# Designing an antibody Fv against a helical face of a KH domain

A helical surface that mixes acidic and basic side chains with an exposed tryptophan poses a chemical problem: a binder has to cover the nonpolar ring while accommodating charges of both signs around it. Here the surface belongs to an ATP-dependent RNA helicase PRP5/DDX46/KHDC4 KH domain-containing protein.

Target sequence: MGEHYEGELEINDFPLNARWKVTHKETLGPISEWTGAAITTRGQFFPSGKVPGPGDRKLYLFIQGPTEQSVNRAKAELKRVLEDITNPN

Starting Fv: VH: EVQLVESGGGLVQPGGSLRLSCAASGFTISSYWMHWVRQAPGKGLEWVAYISARKGYTSYADSVKGRFTISADTSKNTAYLQMNSLRAEDTAVYYCARTTRSNPSKLALDYWGQGTLVTVSS VL: DIQMTQSPSSLSASVGDRVTITCRASQSIENDLAWYQQKPGKAPKLLIYSASSLQSGVPSRFSGSRSGTDFTLTISSLQPEDFATYYCQQGFTRPFTFGQGTKVEIK

In silico complex, binder last:
């Protein structure tokens, strides 16, 4: 039980291909390995104009790490992947 | 003692290919991330790629994606850089270096090889 | 990509001088900054990791510090063997970019 720090990254409003990429094992494996953080998908997707009901949350990535540094590096890496897909130049 | 020895550099024409090797001794590359960093003549350092030798995960600088492939052979304790579709701007000394996996606060290149020169010229 | 801007590009100093070199990140990199020394014809050598931690075997006259996105390498009393080019590198997110270098020359 080395994970003591937590972070979240909401991904609900990104395009489908970006959401798919950042929840895919081939993306998450290298990021987790490099940063030491564990990354899991939580919540559920809500299309534009839909509001989560009580107790529901929009789709997000839950990040846990042994240091705040691990969590922040993982968050930065995930943001980079999302940005590369949504702004590919 | 830790040693990294690069080899395989040379003169090549644009569009050509070279394969660089980085032979490691004094440590097991499966316990490290292995990197390539290059330096054009008279210029600064540019990170090129890394590999997790144990897991096979790789990452590349945008300038070399699709043209360069980093790999590792843990049985030979050696990392490689396959360079295809070479361009004049790839001319540089290529260093291999390592990052420890045992300390997440130490994301630095603690040992470097001597470098091998790649010249891409007509 | 995170740009690392070093200043100055070069400096001249005498043995015994206190030398400071700065590196500014274009965005937050936490403490994920390393400093390297490189002499002509040689590979870089790690001096400082994690912004302020001294690498084993590196003289204590080298120190590093951080203020936000500004990072400083200090050589408290310059020695003849310290004339070299110094680089910073961020390790926070890919690509792991270097600063352009600072050449420290004898006056």
């Amino acid at each position: 039980m080395g994970e003591h720090y937590e972070g979240e990254l909401e991904i609900n409003d990104f395009p489908l291909n970006a959401r798919w990429k950042v929840t895919h094992k081939e993306t998450l494996g290298p990021i987790s390995e490099w940063t030491g953080a564990a990354i899991t998908t939580r919540g559920q997707f809500f299309p534009s104009g839909k509001v989560p009901g009580p107790g529901d949350r929009k789709l997000y990535l839950f990040i846990q790490g042994p240091t705040e540094q691990s969590v922040n590096r993982a968050k930065a890496e995930l943001k980079r992947v999302l940005e590369d897909i949504t702004n590919p130049n | 003692e830790v040693q990294l020895v690069e080899s395989g550099g040379g003169l090549v024409q644009p569009g050509g290919s070279l394969r660089l090797s980085c032979a490691a001794s004094g440590f097991t590359i499966s316990s490290y991330w292995m990197h390539w960093v290059r330096q054009a003549p008279g210029k600064g350092l540019e990170w090129v790629a890394y590999i997790s030798a144990r897991k096979g995960y790789t990452s590349y600088a945008d300038s070399v994606k699709g043209r360069f492939t980093i790999s590792a052979d843990t049985s030979k304790n050696t990392a490689y850089l396959q360079m295809n579709s070479l361009r004049a701007e790839d001319t540089a000394v290529y260093y291999c270096a390592r990052t420890t996996r045992s300390n997440p606060s130490k994301l630095a290149l603690d040992y470097w090889g001597q470098g091998t020169l790649v010249t891409v010229s007509s | 990509d995170i740009q690392m801007t070093q200043s100055p590009s070069s400096l001249s100093a005498s043995v015994g001088d206190r030398v400071t070199i700065t590196c500014r990140a274009s965005q937050s990199i936490e403490n994920d900054l390393a400093w390297y020394q490189q002499k002509p014809g040689k590979a870089p050598k790690l001096l400082i990791y994690s912004a302020s931690s001294l690498q084993s075997g590196v003289p204590s006259r080298f120190s590093g510090s951080r203020s936000g996105t500004d990072f400083t390498l200090t050589i408290s009393s310059l020695q003849p063997e310290d004339f070299a080019t110094y680089y910073c590198q961020q390790g926070f997110t890919r690509p792991f970019t270097f600063g352009q270098g600072t050449k420290v020359e004898i006056k």

All structures and changes in binding are predictions, not measurements. Numbering runs sequentially along each chain rather than following an antibody scheme. Binder residues are marked heavy or light, and all others belong to the target.

Initially, the heavy chain gathers around target Glu33 and Trp34, while the light chain mainly meets the helix bearing Asn72, Arg73 and Glu77. Each variant is compared with its parent, the best design so far.

## 1. Heavy Trp33→Val + heavy Tyr57→Trp

This variant is far inferior by the score and is dropped. In the parent, heavy Trp33 hydrogen-bonds to Glu33 and lies against Trp34, while heavy Tyr57 covers Gly29, Pro30 and Glu33. The variant cannot be placed reliably, and neither mutation can be blamed alone.

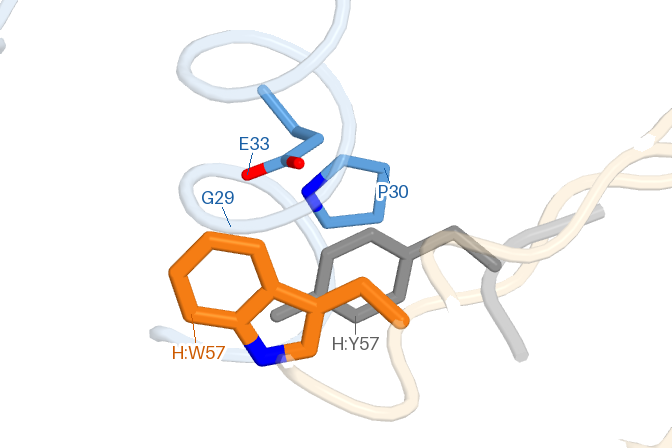
Heavy Tyr57→Trp is shown with the old side chain in gray, the new one in orange, and target Gly29, Pro30 and Glu33 in blue. These views use one predicted model apiece and draw its polar contacts as dashes; some don't hold up in repeat predictions, and the text doesn't count them.

## 2. Heavy Tyr57→Trp + light Pro95→Phe + light Phe96→Asp

The modelled interface deteriorates sharply, so the parent stays. No dependable pose emerges. Light Pro95 only grazes Arg80 in the parent, but light Phe96 rests on Trp34, where a carboxylate is probably a poor substitute for a ring.

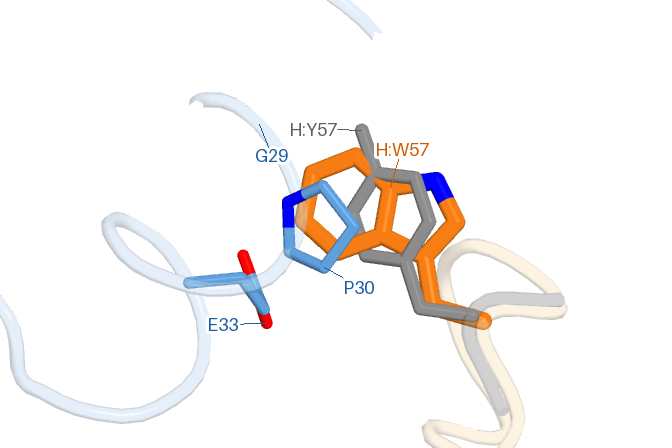
Heavy Tyr57→Trp appears beside target Gly29, Pro30 and Glu33.

## 3. Light Pro95→Gln

The variant is superior by the score and becomes the parent. Glutamine, like proline, hardly reaches Arg80, but neighbouring light Arg94 now leans on Trp34. Removing proline's backbone constraint may let CDR-L3 settle differently.

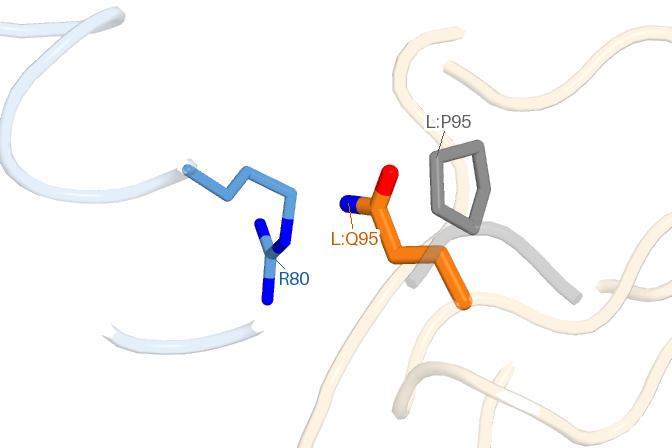
Light Pro95→Gln is drawn with target Arg80.

## 4. Heavy Tyr50→Trp + heavy Tyr57→Val + light Arg94→Lys

The modelled interface deteriorates, and the mutations are discarded. Heavy Trp50 still meets Trp34, but the smaller heavy Val57 loses Gly29. Light Lys94 keeps the salt bridge to Glu77 without the backbone hydrogen bond. Heavy Trp33 also lets go of Glu33, and these losses apparently outweigh a new salt bridge from heavy Arg54 to that glutamate.

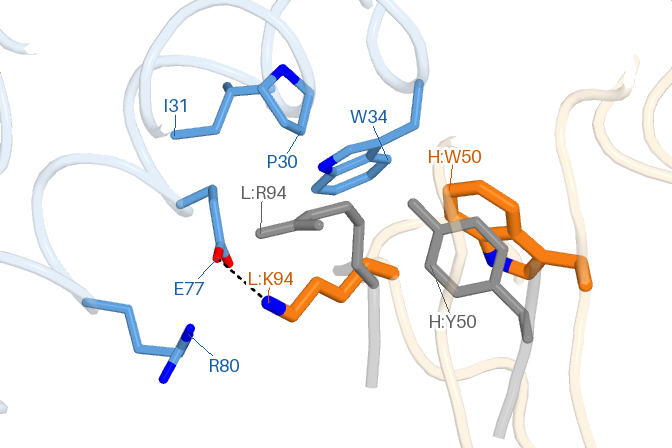
Light Arg94→Lys and heavy Tyr50→Trp appear with target Pro30, Ile31, Trp34, Glu77 and Arg80.

## 5. Heavy Lys55→Ser + light Glu30→Tyr

The modelled interface improves, and both mutations carry forward. Heavy Ser55 in CDR-H2 hydrogen-bonds to Glu33, which the lysine only lay against. Light Tyr30 in CDR-L1 preserves the packing and hydrogen bond with Asn72 while removing a charge. Either change could supply the gain, which comes although heavy Trp33 loses Glu33 and heavy Leu107 loses Trp34.

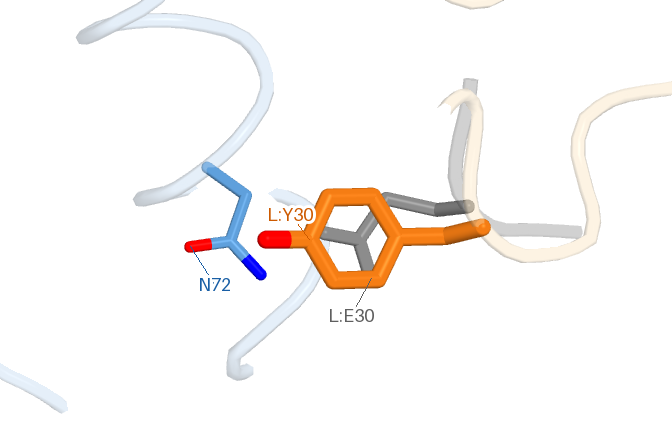
Light Glu30→Tyr is shown next to target Asn72.

## 6. Heavy Ser105→Thr + heavy Leu107→Lys

By the score this variant is level with the parent, which is retained. Heavy residue 105 stays peripheral. Heavy Lys107 keeps leucine's contact with Arg73, lies along Trp34 and hydrogen-bonds to its backbone. Placing a positive charge near Arg73 may offset those gains.

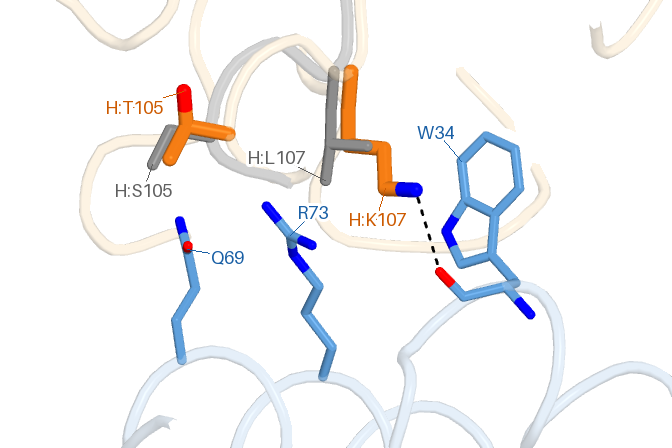
Heavy Leu107→Lys and heavy Ser105→Thr are drawn with target Trp34, Gln69 and Arg73.

## 7. Heavy Tyr57→Ile + light Asp32→Asn + light Phe92→Leu

This combination is inferior by the score and is set aside. Light Asn32 offers Arg73 a neutral hydrogen bond in place of a salt bridge. Heavy Ile57 loses Gly29 and light Leu92 loses Asn72, suggesting that reduced reach and lost charge pairing may both contribute.

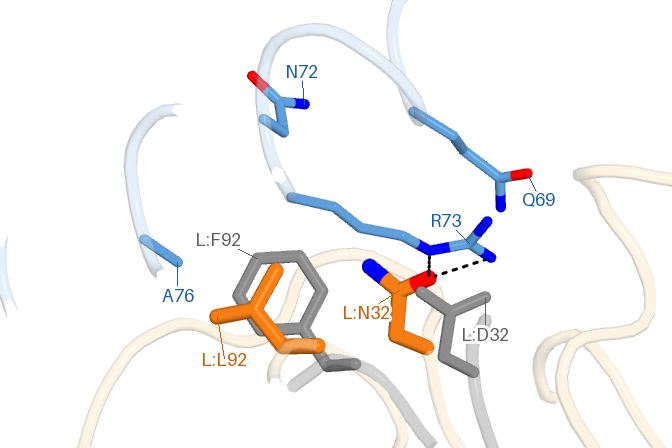
Light Phe92→Leu and light Asp32→Asn appear with target Gln69, Asn72, Arg73 and Ala76.

## 8. Heavy Ser105→Thr + light Thr93→Asp

The modelled interface deteriorates greatly, and the parent stands. Light Thr93 only brushes Trp34 and Glu77, but aspartate puts a negative charge beside that glutamate. Heavy Tyr50 also loses Trp34. Repulsion is the likelier cause, since heavy Thr105 remains peripheral and is tolerated in variant 6.

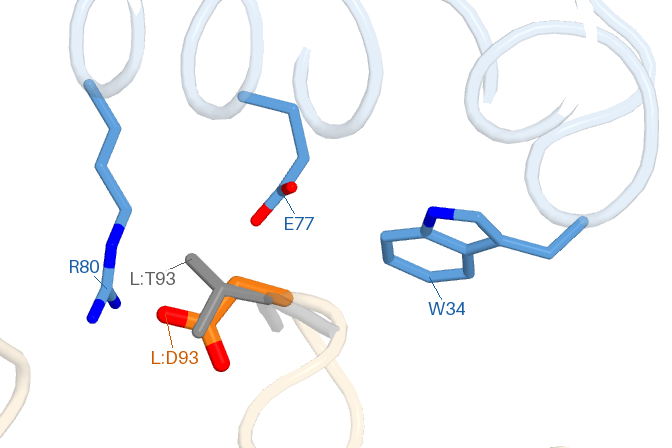
Light Thr93→Asp is shown with target Trp34, Glu77 and Arg80.

## 9. Heavy Pro104→His + light Phe92→Tyr

Far inferior by the score, this pair is not kept. Heavy His104 retains the backbone hydrogen bond to Arg73, touches Thr35 and bonds to the backbone of Glu33. Light Tyr92 keeps the ring's packing and adds a hydrogen bond to the backbone of Asn72. These contacts do not explain the loss.

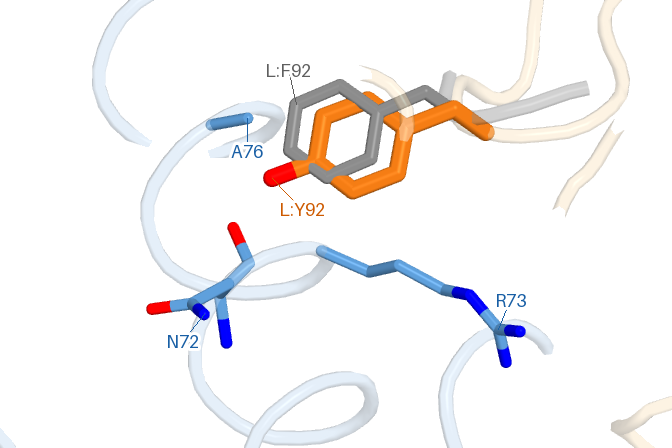
Light Phe92→Tyr is drawn against target Asn72, Arg73 and Ala76.

## 10. Heavy His35→Met + light Phe92→Ser + light Thr93→Met

The modelled interface deteriorates severely, leaving the parent in place. The variant has no trustworthy pose. In the parent, heavy His35 and light Thr93 scarcely touch the target, whereas light Phe92 spans Asn72, Arg73 and Ala76, so losing that ring is one plausible cause.

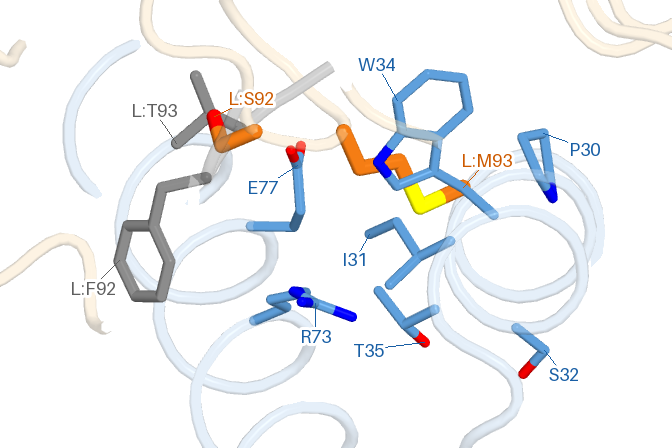
Light Thr93→Met and light Phe92→Ser are laid onto the parent's pose, near target residues including Trp34, Arg73 and Glu77.

## 11. Heavy Arg101→Tyr + light Gln95→Pro

The score is essentially unchanged, and the parent stays. Heavy Tyr101 lies against Glu33 instead of forming a salt bridge. Light Pro95 gives up the packing and hydrogen bond that glutamine makes with Arg80 in this parent. The pose shifts, and Glu33 exchanges hydrogen bonds from heavy Ser52 and heavy Ser55 for a possibly compensating salt bridge with heavy Arg54.

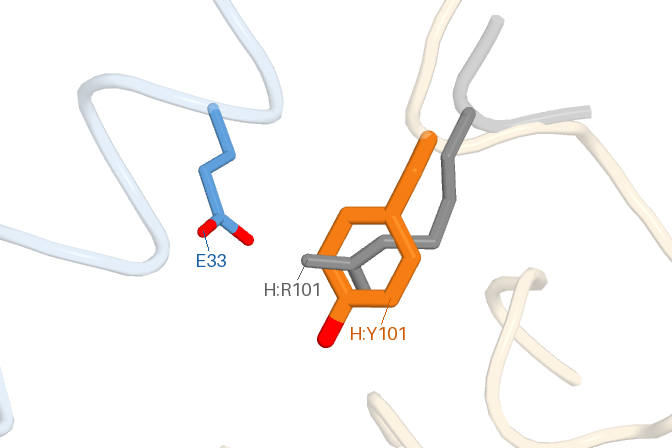
Heavy Arg101→Tyr appears with target Glu33, the old binder laid onto the new pose.

## 12. Heavy Tyr50→Leu + heavy Pro104→Leu

This variant is inferior by the score and goes no further. Heavy Leu50 still touches Trp34, and heavy Leu104 reaches Gly36 while keeping the backbone bond to Arg73. The contacts give no clear reason, though aromatic surface or proline's stiffening of CDR-H3 may matter.

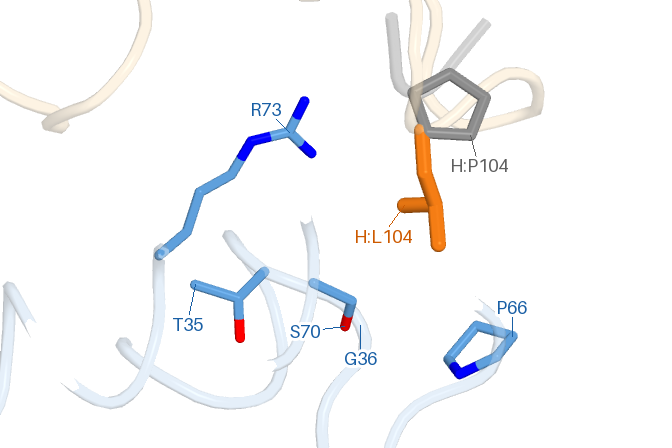
Heavy Pro104→Leu is shown among target Thr35, Gly36, Pro66, Ser70 and Arg73.

## 13. Heavy Arg101→Ile + heavy Leu107→Ile + light Gln95→Pro

The modelled interface is comparable to the parent's, and nothing carries forward. Heavy Ile101 trades the Glu33 salt bridge for packing, heavy Ile107 adds contact with Trp34, and light Pro95 largely releases Arg80. Again the binder shifts and heavy Arg54 pairs with Glu33, perhaps standing in for the lost arginine.

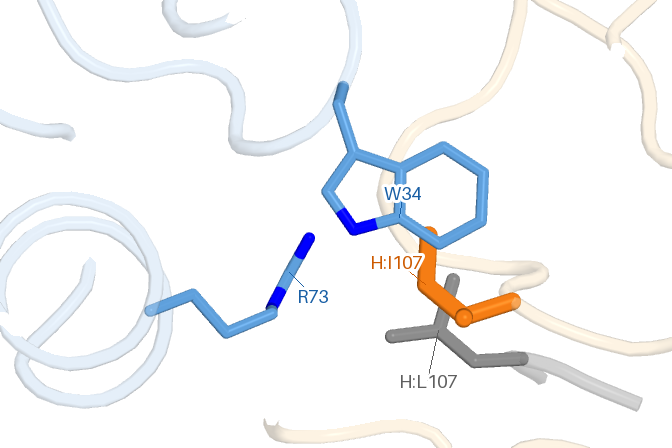
Heavy Leu107→Ile is drawn with target Trp34 and Arg73.

## 14. Light Tyr30→Trp + light Phe92→Tyr + light Arg94→Ser

By the score the variant is greatly inferior, and it is discarded. Its pose is unresolved. Serine cannot reproduce light Arg94's salt bridge to Glu77 and is unlikely to reach Pro30 and Trp34. However, both ring changes affect residues that meet Asn72, and light Tyr92 also occurs in variant 9, so the cause remains open.

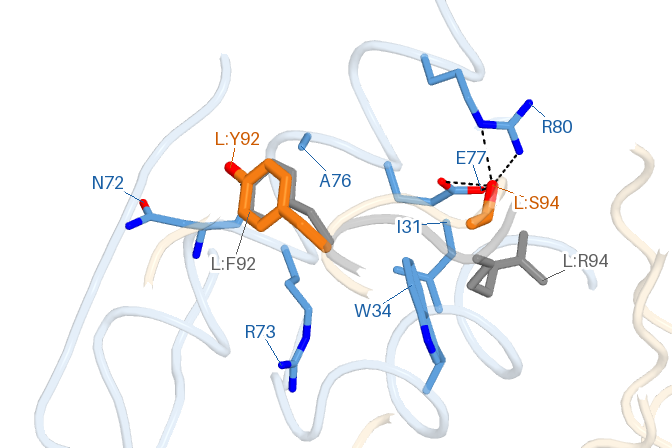
Light Arg94→Ser and light Phe92→Tyr appear with target residues including Trp34, Asn72, Arg73 and Glu77.

## 15. Heavy Leu107→Lys + light Asn31→Asp + light Gln95→Pro

The modelled interface improves, and all three mutations are kept. Heavy Lys107 retains Arg73, adds packing against Trp34 and hydrogen-bonds to the tryptophan's backbone. Light Asp31 just reaches Gln69, where asparagine had no steady contact, and light Pro95 largely releases Arg80.

As in variants 11 and 13, which also restore the proline, the pose shifts and heavy Arg54 pairs with Glu33. Unlike in variant 6, the lysine's charge is not close to that of Arg73. The new pose may suit it better, but no mutation is isolated.

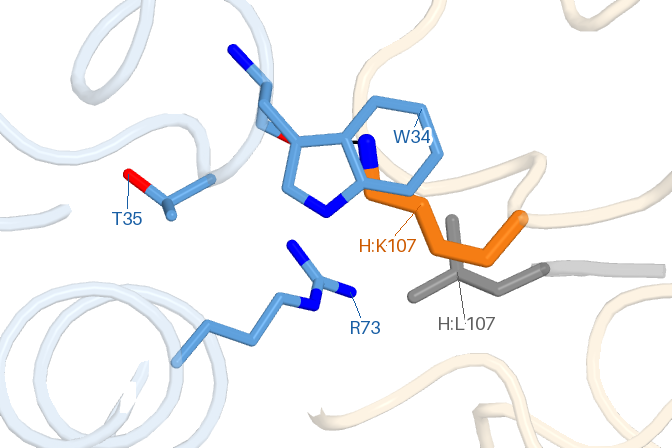
Heavy Leu107→Lys is shown with target Trp34, Thr35 and Arg73.

## The resulting design

Variant 15 is the best overall, far superior to the start by the score, and has a confidently predicted interface. Its net changes are heavy Lys55→Ser + heavy Leu107→Lys + light Glu30→Tyr + light Asn31→Asp, with light position 95 back at proline.

Final Fv: VH: EVQLVESGGGLVQPGGSLRLSCAASGFTISSYWMHWVRQAPGKGLEWVAYISARSGYTSYADSVKGRFTISADTSKNTAYLQMNSLRAEDTAVYYCARTTRSNPSKKALDYWGQGTLVTVSS VL: DIQMTQSPSSLSASVGDRVTITCRASQSIYDDLAWYQQKPGKAPKLLIYSASSLQSGVPSRFSGSRSGTDFTLTISSLQPEDFATYYCQQGFTRPFTFGQGTKVEIK

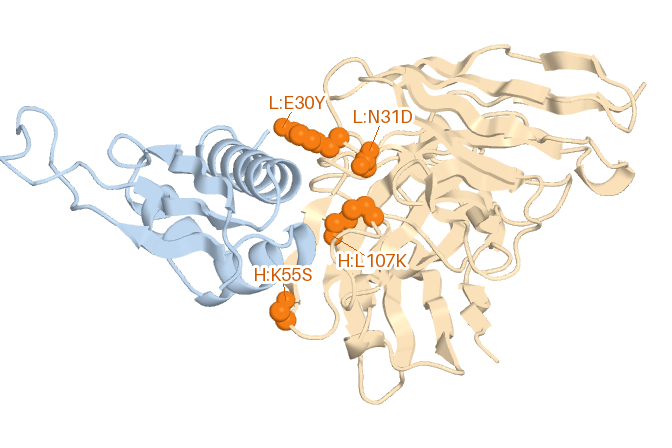
The whole final complex shows the target in pale blue and the binder in pale orange, with side chains that differ from the start as orange spheres.

## What this target wants

The predictions favor aromatic cover for target Trp34, supplied by heavy Trp33, heavy Tyr50 and light Phe96. Lysine at heavy 107 can add both aliphatic packing and a hydrogen bond to the target backbone, although its value appears to depend on accompanying mutations. Rings are also favored on the flanks: heavy Tyr57 over Pro30, and light Tyr30 and light Phe92 against Asn72.

Around this core, the models favor opposite charges. Heavy Arg54 and heavy Arg101 pair with Glu33, light Asp32 with Arg73, light Arg94 with Glu77 and Asp84, and heavy framework Lys65 with Asp84. Heavy Arg101 seems replaceable when heavy Arg54 takes over.

The predictions disfavor an acid at light 93 beside Glu77, as well as combinations that shrink the interface aromatics or replace heavy Pro104, light Asp32 or light Arg94. Even tyrosine at light 92 appears only in far inferior variants. These preferences are inferred from grouped mutations, and extra hydrogen bonds alone do not ensure better predicted binding.